The binder covers a surface made of a long helix near the target's C-terminus, an exposed strand beside it, and the loop and nonpolar patch that border this strand. The target is a DUF3783 domain-containing protein from Eubacteriales, and the binder is a helical minibinder of 93 residues.

Target sequence: MGMLLAYELEKGTERELKDLAAALGHQVKIVGSSNYGDPLGYVAGIAGFKKSGIRDTEGKLGSEMLVFCGLDREAMDLLLAGLRERKLQIPLKAVITPHNIQWTSRMLYQELKKEHETMTAMKKSPL

Starting binder sequence: SRAKKRREYQAVAALMREKMEAAGGDVDRAARLFDRHMVPDSDEEKREAKALGYALIRLFDAVGGDEDAMVDILLDTVRDGDDAAEVIEDALN

Folding the sequences together gives this model.
């Protein structure tokens, strides 16, 4: 059983994600901007992580983001296949790791955005 | 446009500096940091990200961390339709 952290998803996408996650036995937490300054471990409900004393004041991230916690390789493969089957396109997707578990959602978003933009800048054009 | 590509490649070079700094100058570690958090849409995208990250870090290292030099090489080397990782690796040989 895993945890999916959902950020700023379009309502139809959010509904489809919740249906998919329930079918696969995962929890979904909708993360509001009031928690963008908290450690990812706290947001995911992992024991030993506490809410920060720092309020994020930068508002919306501006993109849909999906963060995975506690899924093994097989569970991740099934989830990704389900997303493709339902045509749920969420370009910023990440996994919580020991490296980033103390990061805030804002910090993770900023890093993923840079990585995504690098991939986009370097991808082949059809023409 | 070339101006748009320059801005994009400046951001790419800055990201390579960030990854290299986090890796303490270790090229292999920096390349692994590029896709450590990301969950790609497919196995093909995962392979592409790994190859690209490695190529970009190697280029950054080859120019001694000179971001402007890296940007100029990317502008002169990568063309629309290219496999960017492949052409960067070819330029390094």
């Amino acid at each position: 059983m895993g945890m999916l952290l959902a950020y700023e998803l379009e309502k139809g996408t959010e509904r489809e994600l919740k249906d998919l996650a329930a079918a696969l036995g995962h929890q979904v937490k909708i993360v509001g901007s009031s928690n963008y300054g908290d450690p990812l471990g706290y947001v995911a409900g992992i024991a030993g992580f506490k809410k920060s004393g720092i309020r994020d004041t930068e508002g919306k991230l501006g993109s849909e983001m999906l963060v995975f916690c506690g899924l093994d390789r097989e569970a991740m493969d099934l989830l990704l296949a389900g997303l493709r089957e339902r045509k749920l396109q969420i370009p910023l997707k990440a996994v919580i790791t020991p490296h980033n578990i103390q990061w805030t959602s804002r910090m993770l978003y900023q890093e993923l955005k840079k990585e995504h933009e690098t991939m986009t800048a370097m991808k082949k054009s059809p023409l | 446009s070339r101006a748009k590509k320059r801005r994009e490649y400046q951001a790419v070079a800055a990201l390579m500096r960030e990854k290299m700094e986090a890796a303490g100058g270790d090229v292999d570690r920096a390349a692994r940091l590029f896709d450590r958090h990301m969950v790609p849409d497919s196995d093909e995208e995962k392979r592409e990200a790994k190859a690209l990250g490695y190529a970009l870090i190697r280029l950054f290292d080859a120019v001694g961390g000179d971001e402007d030099a890296m940007v100029d090489i990317l502008l002169d080397t990568v063309r629309d339709g290219d496999d960017a990782a492949e052409v960067i690796e070819d330029a390094l040989n």

All structures and binding outcomes here are computational estimates, and none has been measured.

At the start, the binder's first, third and fifth helices meet the long target helix between Glu111 and Met122. A binder loop running from Phe34 to Asp41 reaches the target strand and makes backbone hydrogen bonds with its Lys93 and Val95. Each mutant adds one change to the best design so far, initially the starting binder.

The first mutant changes phenylalanine 34 to methionine in the binder loop, where the ring rests on target Thr118 and Met119. Once this change is introduced, the predicted interaction weakens. Met34 finds no lasting contact, and binder Leu15 leaves target Glu115. A flexible chain probably fills this space less well than a flat ring, and phenylalanine stays.

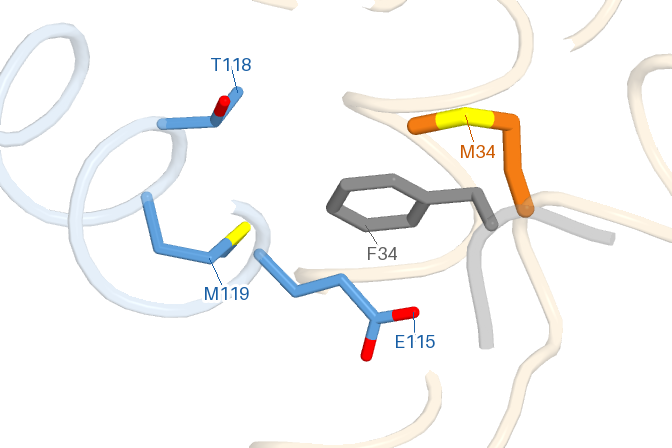
Phenylalanine 34 to methionine, with the old side chain in gray, the new one in orange, and target Glu115, Thr118 and Met119 in blue. These views use one predicted model apiece and draw its polar contacts as dashes; some don't hold up in repeat predictions, and the text doesn't count them.

Methionine 38 to isoleucine alters a loop residue that lies against target Glu115. This variant is predicted to lose affinity and is set aside. Ile38 still meets that glutamate, so the contacts give no clear explanation, although binder Lys4 now sits near the like charge of target Lys124.

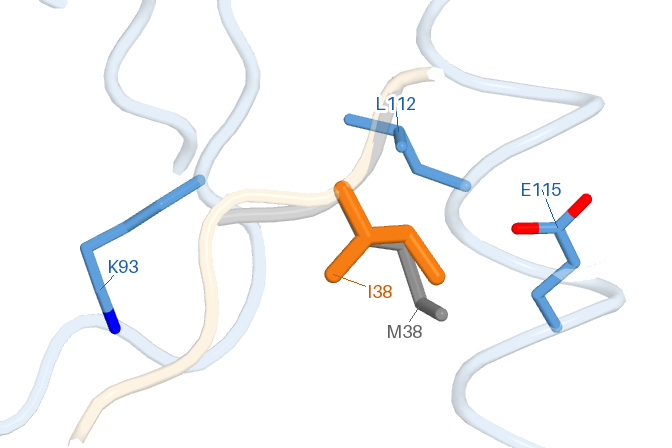
Methionine 38 to isoleucine, with target Lys93, Leu112 and Glu115.

Valine 78 to tryptophan enlarges a residue in a later binder loop that only grazes target Met122. Taken alone, the mutant is expected to bind less tightly than the best design so far. Trp78 merely brushes target Ser125, while binder Met38 loses its contact with target Glu115. The large ring seems to find no pocket, and it is not kept.

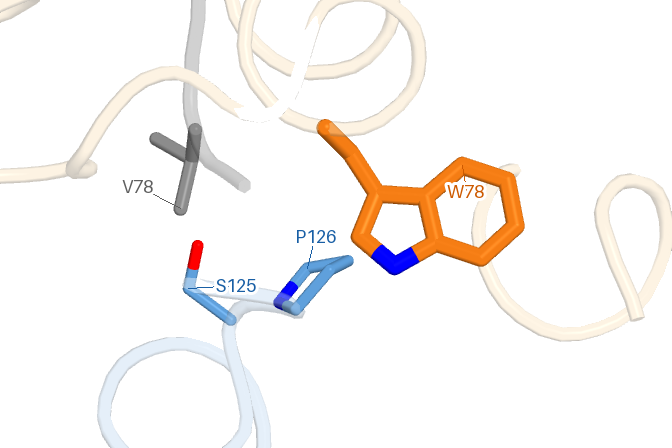
Valine 78 to tryptophan, with the old binder laid onto the new pose beside target Ser125 and Pro126.

Histidine 37 to arginine changes a loop residue whose backbone pairs with target Val95. Its ring lies among target His99, Asn100, Trp103 and Leu108, with a hydrogen bond to the asparagine. The change is predicted to be highly detrimental to binding and is dropped. Arg37 gives up all these contacts and lies against target Glu115 instead, suggesting that a long, charged chain cannot settle where the compact ring does.

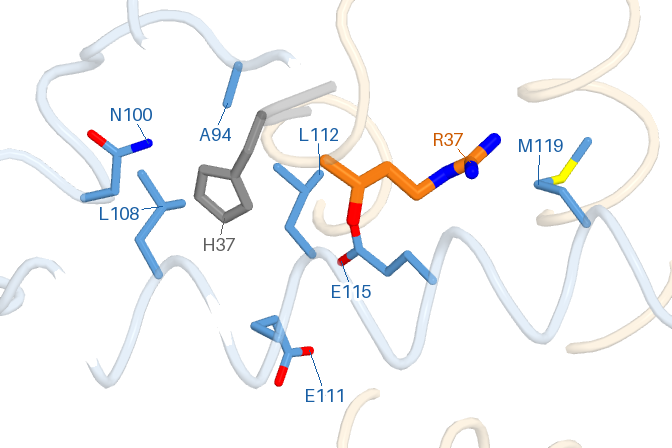
Histidine 37 to arginine, with target residues including Asn100, Leu108, Glu111 and Glu115.

Phenylalanine 34 to tyrosine adds a hydroxyl to the loop ring that touches target Thr118 and Met119. Carrying it, the binder forms a weaker modelled interaction than the best design so far. Tyr34 keeps the threonine contact but loses the methionine, perhaps because the ring shifts to accommodate its polar tip. Phenylalanine is retained.

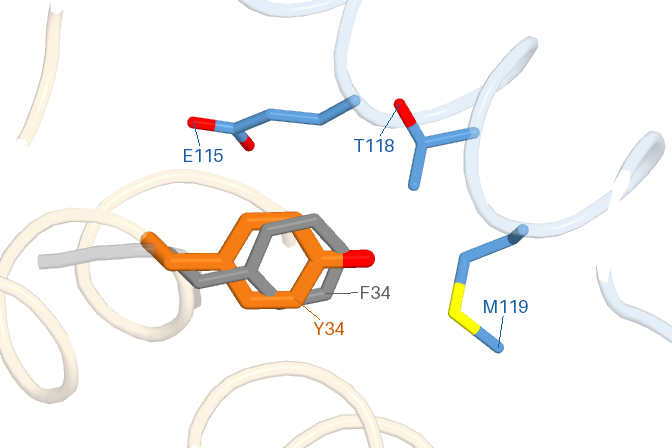
Phenylalanine 34 to tyrosine, with target Glu115, Thr118 and Met119.

Leucine 56 to tyrosine falls in the binder's third helix, where leucine contacts target Met122. By prediction, this makes the design bind worse, so leucine stays. Tyr56 keeps the contact and adds a hydrogen bond to that methionine's backbone, but binder Glu8, Tyr9 and Val12 lose their original partners. The bigger side chain may displace the first helix, costing more than the new bond returns.

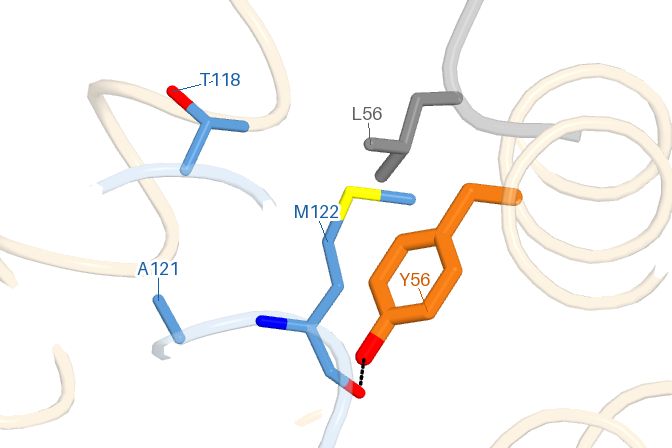
Leucine 56 to tyrosine, with target Thr118, Ala121 and Met122.

Histidine 37 to serine removes the loop ring that nestles against target His99, Asn100, Trp103 and Leu108. With serine in place, the computed interaction weakens, and the mutant is discarded. Ser37 preserves the hydrogen bonds to target Val95 and Asn100 but none of the packing, which suggests that the site needs filling as well as hydrogen bonding.

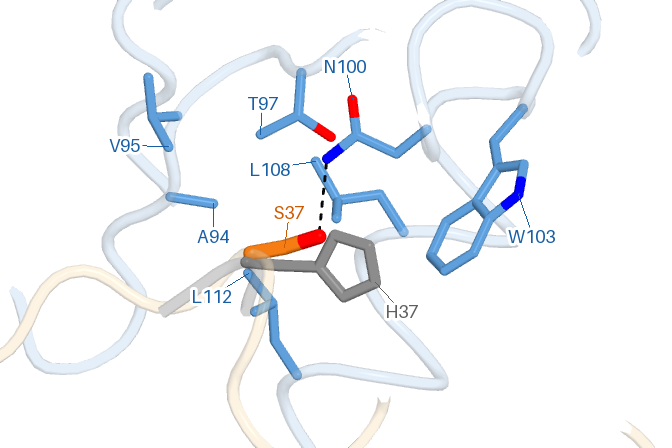
Histidine 37 to serine, with target residues including Val95, Asn100, Trp103 and Leu108.

Lysine 5 to arginine replaces a first-helix residue that hydrogen bonds to the backbone of target Ala121. The variant is predicted to keep the affinity of the best design so far and is not adopted. Arg5 has no stable partner, but binder Glu8 gains a salt bridge to target Lys124 and binder Val78 settles on target Met122, possibly offsetting the loss.

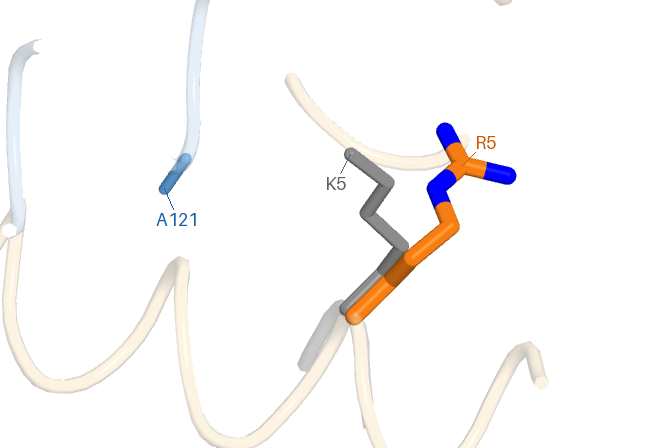
Lysine 5 to arginine, with target Ala121.

Isoleucine 88 to tryptophan sits in the fifth helix, at a position in marginal contact with target Met122. On its own, this mutant is expected to bind less tightly, and isoleucine remains. Trp88 reaches target Leu127, while binder Ala84 parts from target Met122 and binder His37 from target Leu108. Touching the probably mobile end of the target chain seems a poor trade for those contacts.

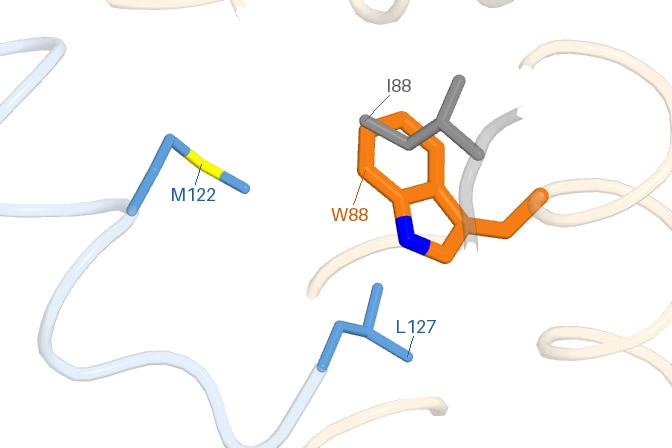
Isoleucine 88 to tryptophan, with target Met122 and Leu127.

Glutamate 18 to proline changes a first-helix residue that forms a salt bridge with target Lys114 and lies near the like charge of target Glu111. The prediction is that this is very damaging to binding, and it is rejected. Pro18 makes no steady contact, binder Leu15 and Lys19 lose target Glu115, and binder His37 loses its backbone bond to target Val95. Proline lacks the amide hydrogen a helix relies on, so it probably distorts the helix and shifts the neighbouring loop.

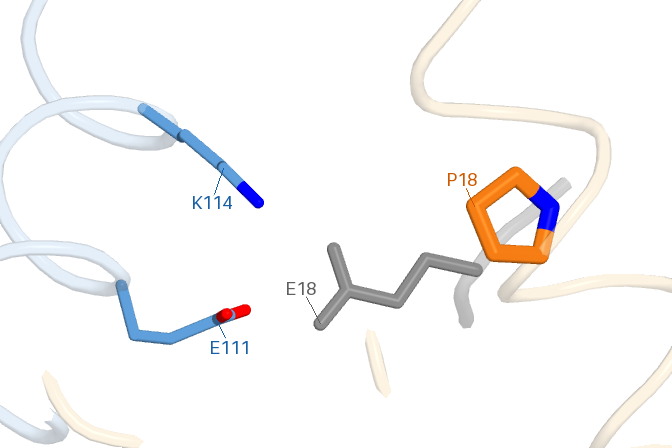
Glutamate 18 to proline, with target Glu111 and Lys114.

Proline 40 to phenylalanine alters a loop residue that only skims target Leu80 and Lys93. With this change, the binder forms a stronger predicted interaction than the best design so far. Phe40 lies against target Met119, which binder Met38 now also reaches, and binder Val78 closes on target Met122. The ring likely completes a nonpolar cluster around target Met119. This mutant becomes the best design so far.

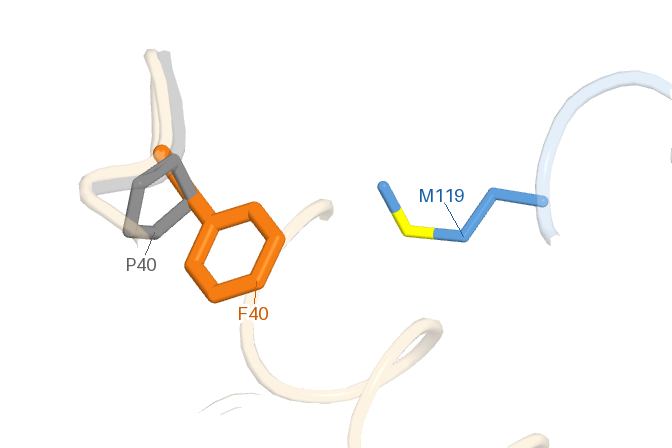
Proline 40 to phenylalanine, with target Met119.

Histidine 37 to tyrosine is made in the Phe40 design, where the histidine pairs with the backbone of target Val95 and touches target Trp103 and Leu108. The mutant is computed to bind no differently, so histidine stays. Tyr37 holds the backbone bond, contacts target Thr97, His99, Asn100 and Trp103, and hydrogen bonds to target His99. Another single aromatic ring can apparently serve here.

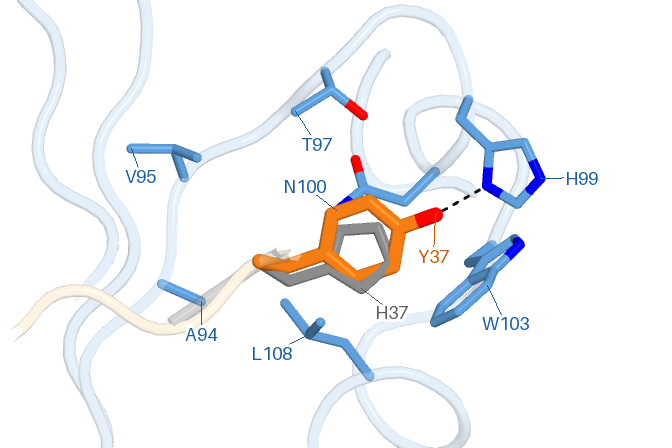
Histidine 37 to tyrosine, with target residues including Val95, Thr97, His99 and Trp103.

Histidine 37 to tryptophan puts a double ring in the same site by target Val95, Trp103 and Leu108. Once it is introduced, the modelled interaction weakens, and it is not carried forward. Trp37 makes much the same contacts as tyrosine, but lacks the hydrogen bond to target His99 and also meets target Glu111. It may be too bulky to sit comfortably, though the contacts do not settle this.

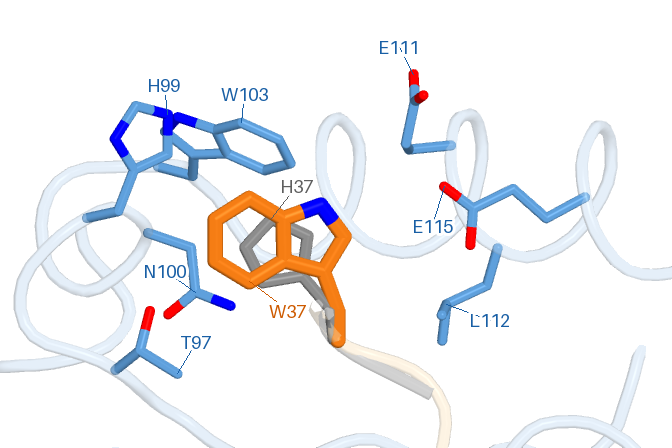
Histidine 37 to tryptophan, with target residues including His99, Asn100, Trp103 and Glu111.

Tyrosine 9 to valine shrinks a first-helix residue that leans on target Met122. The variant is expected to retain the affinity of the best design so far, which is left unchanged. Val9 hardly reaches the methionine and binder Glu8 leaves target Ala121, while binder Lys5 picks up target Pro126. The ring seems dispensable, perhaps because other binder residues also cover that methionine.

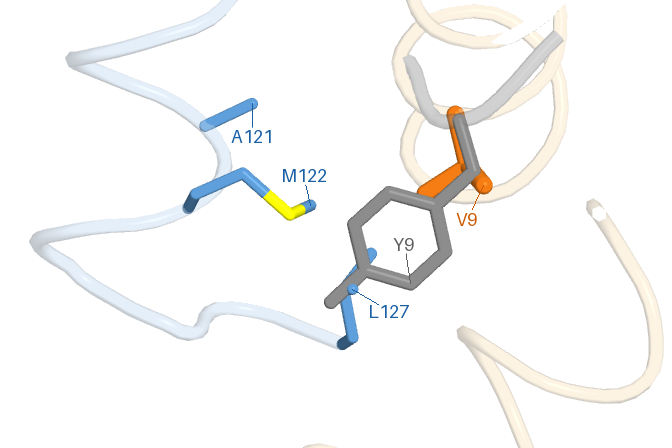
Tyrosine 9 to valine, with target Ala121, Met122 and Leu127.

Valine 78 to leucine lengthens a loop residue that now rests on target Met122. Taken alone, the mutant is predicted to bind about as tightly as the best design so far, and valine is kept. Leu78 makes the same contact and no others change, so either modest aliphatic side chain appears to fit.

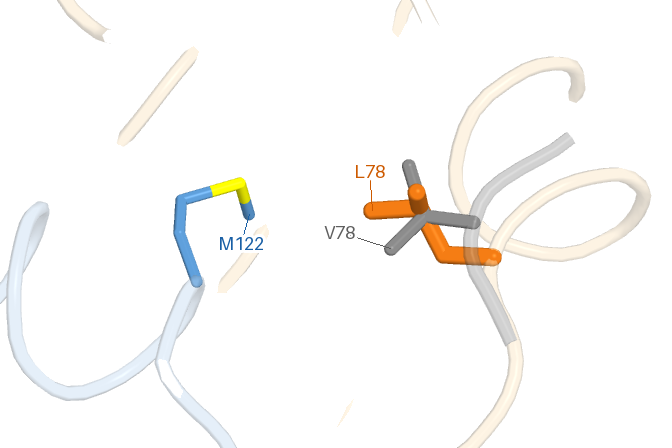
Valine 78 to leucine, with target Met122.

Phenylalanine 34 to isoleucine swaps the loop ring on target Thr118 and Met119 for a branched chain. Relative to the best design so far, the change is computed to be detrimental to binding, and it is dropped. Ile34 only brushes target Glu115 and Met119, binder Phe40 loses that methionine, and binder His37 loses its backbone bond to target Val95. The ring of binder Phe34 may therefore help position the whole loop.

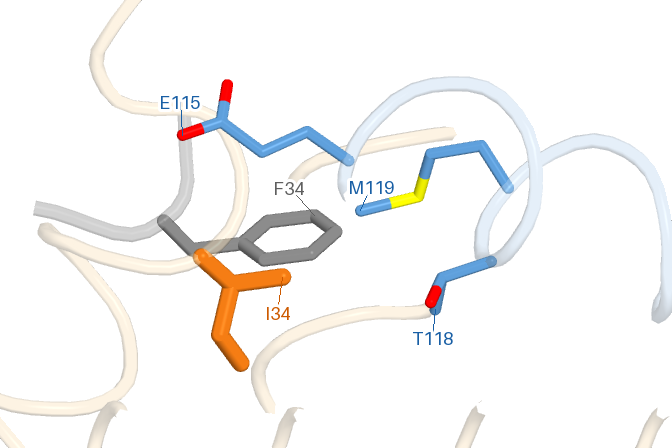
Phenylalanine 34 to isoleucine, with target Glu115, Thr118 and Met119.

Glutamate 18 to aspartate shortens the first-helix acid that pairs with target Lys114 close to target Glu111. In the prediction, this makes no real difference to binding, and glutamate stays. Asp18 withdraws from both the attraction and the repulsion, which may cancel. This supports the idea that proline here does its harm through the backbone.

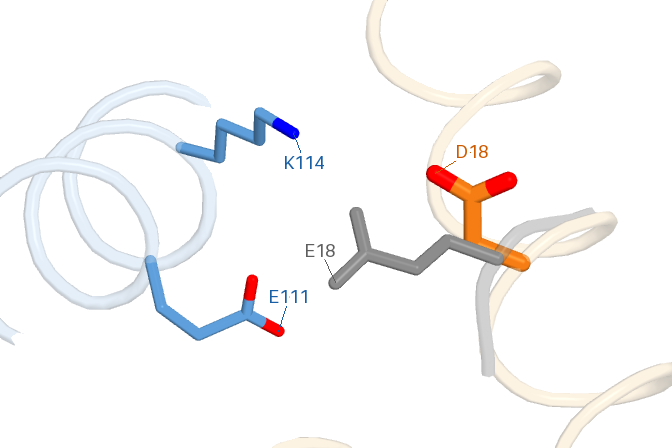
Glutamate 18 to aspartate, with target Glu111 and Lys114.

Aspartate 35 to serine removes a charge from a loop position with no lasting target contact. Once serine is introduced, the predicted interaction strengthens. The backbone of Ser35 hydrogen bonds to target Glu115, binder Phe34 now touches that glutamate, and binder His37 gains packing and a hydrogen bond with target Thr97. Losing the negative charge probably lets the loop approach the acidic side chain. This mutant becomes the best design so far.

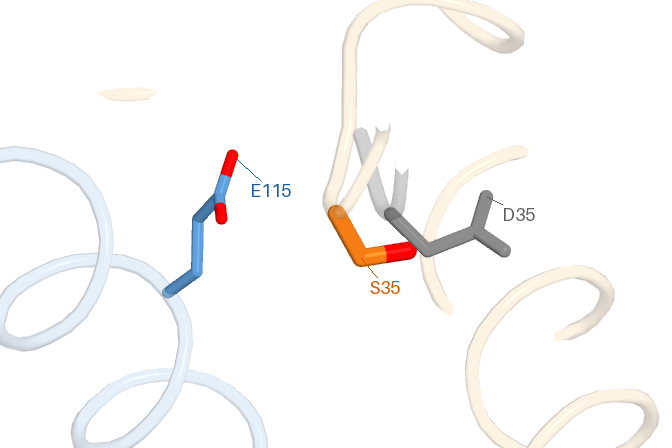
Aspartate 35 to serine, with target Glu115.

Lysine 19 to arginine exchanges a first-helix residue that forms salt bridges with target Glu111 and Glu115. The variant is predicted to keep about the same affinity, so lysine is retained. Arg19 preserves both bridges, although it also nears the positive charge of target Lys114. Either basic side chain seems adequate.

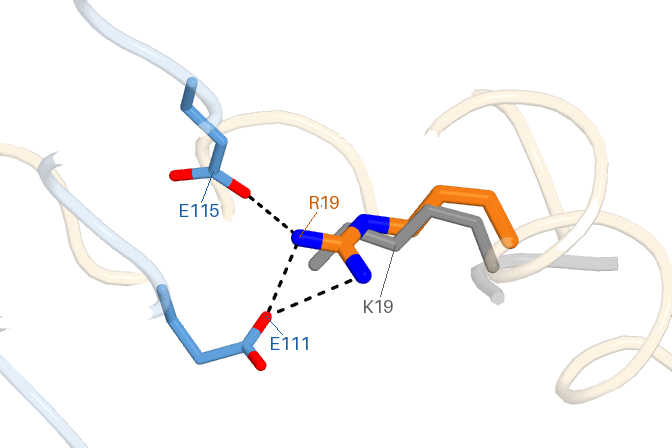
Lysine 19 to arginine, with target Glu111 and Glu115.

The best design overall carries proline 40 to phenylalanine and aspartate 35 to serine. It is predicted to bind far better than the starting binder, and its interface is modelled with confidence.

Final binder sequence: SRAKKRREYQAVAALMREKMEAAGGDVDRAARLFSRHMVFDSDEEKREAKALGYALIRLFDAVGGDEDAMVDILLDTVRDGDDAAEVIEDALN

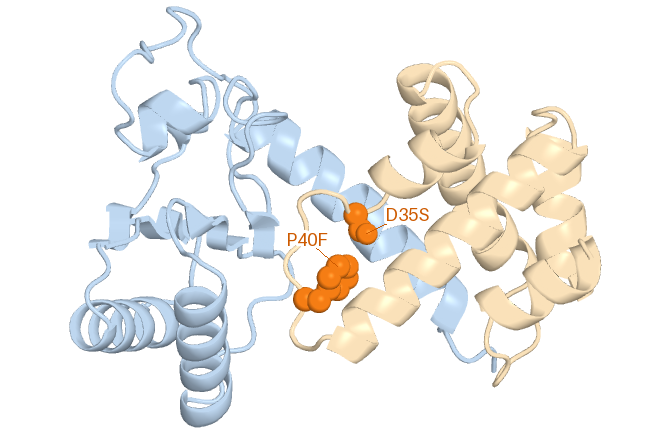
The whole final complex, with the target in pale blue, the binder in pale orange, and the changed binder side chains Ser35 and Phe40 as orange spheres.

Against this target, the predictions favor a binder loop that pairs with the exposed strand while pressing nonpolar side chains onto the long helix. Binder positions 37 and 39 supply the backbone bonds to target Val95 and Lys93. Position 37 does best with a single aromatic ring, histidine or tyrosine, while binder Val39, which is never varied, sits against target Phe68, Met76 and Leu80. Around target Met119, the favored binder residues are phenylalanine at 34 and 40 and methionine at 38. Near target Glu115, a small neutral serine is preferred to aspartate at 35, and lysine or arginine serves at 19.

Around target Met122, the predictions favor aliphatic side chains of moderate size, with leucine at binder position 56, valine or leucine at 78 and isoleucine at 88. Positions 5, 9 and 18 allow some variation. They argue against large aromatics at 56, 78 and 88, against proline within the first helix, and against changes that pull the loop off the target strand, even when new contacts appear elsewhere.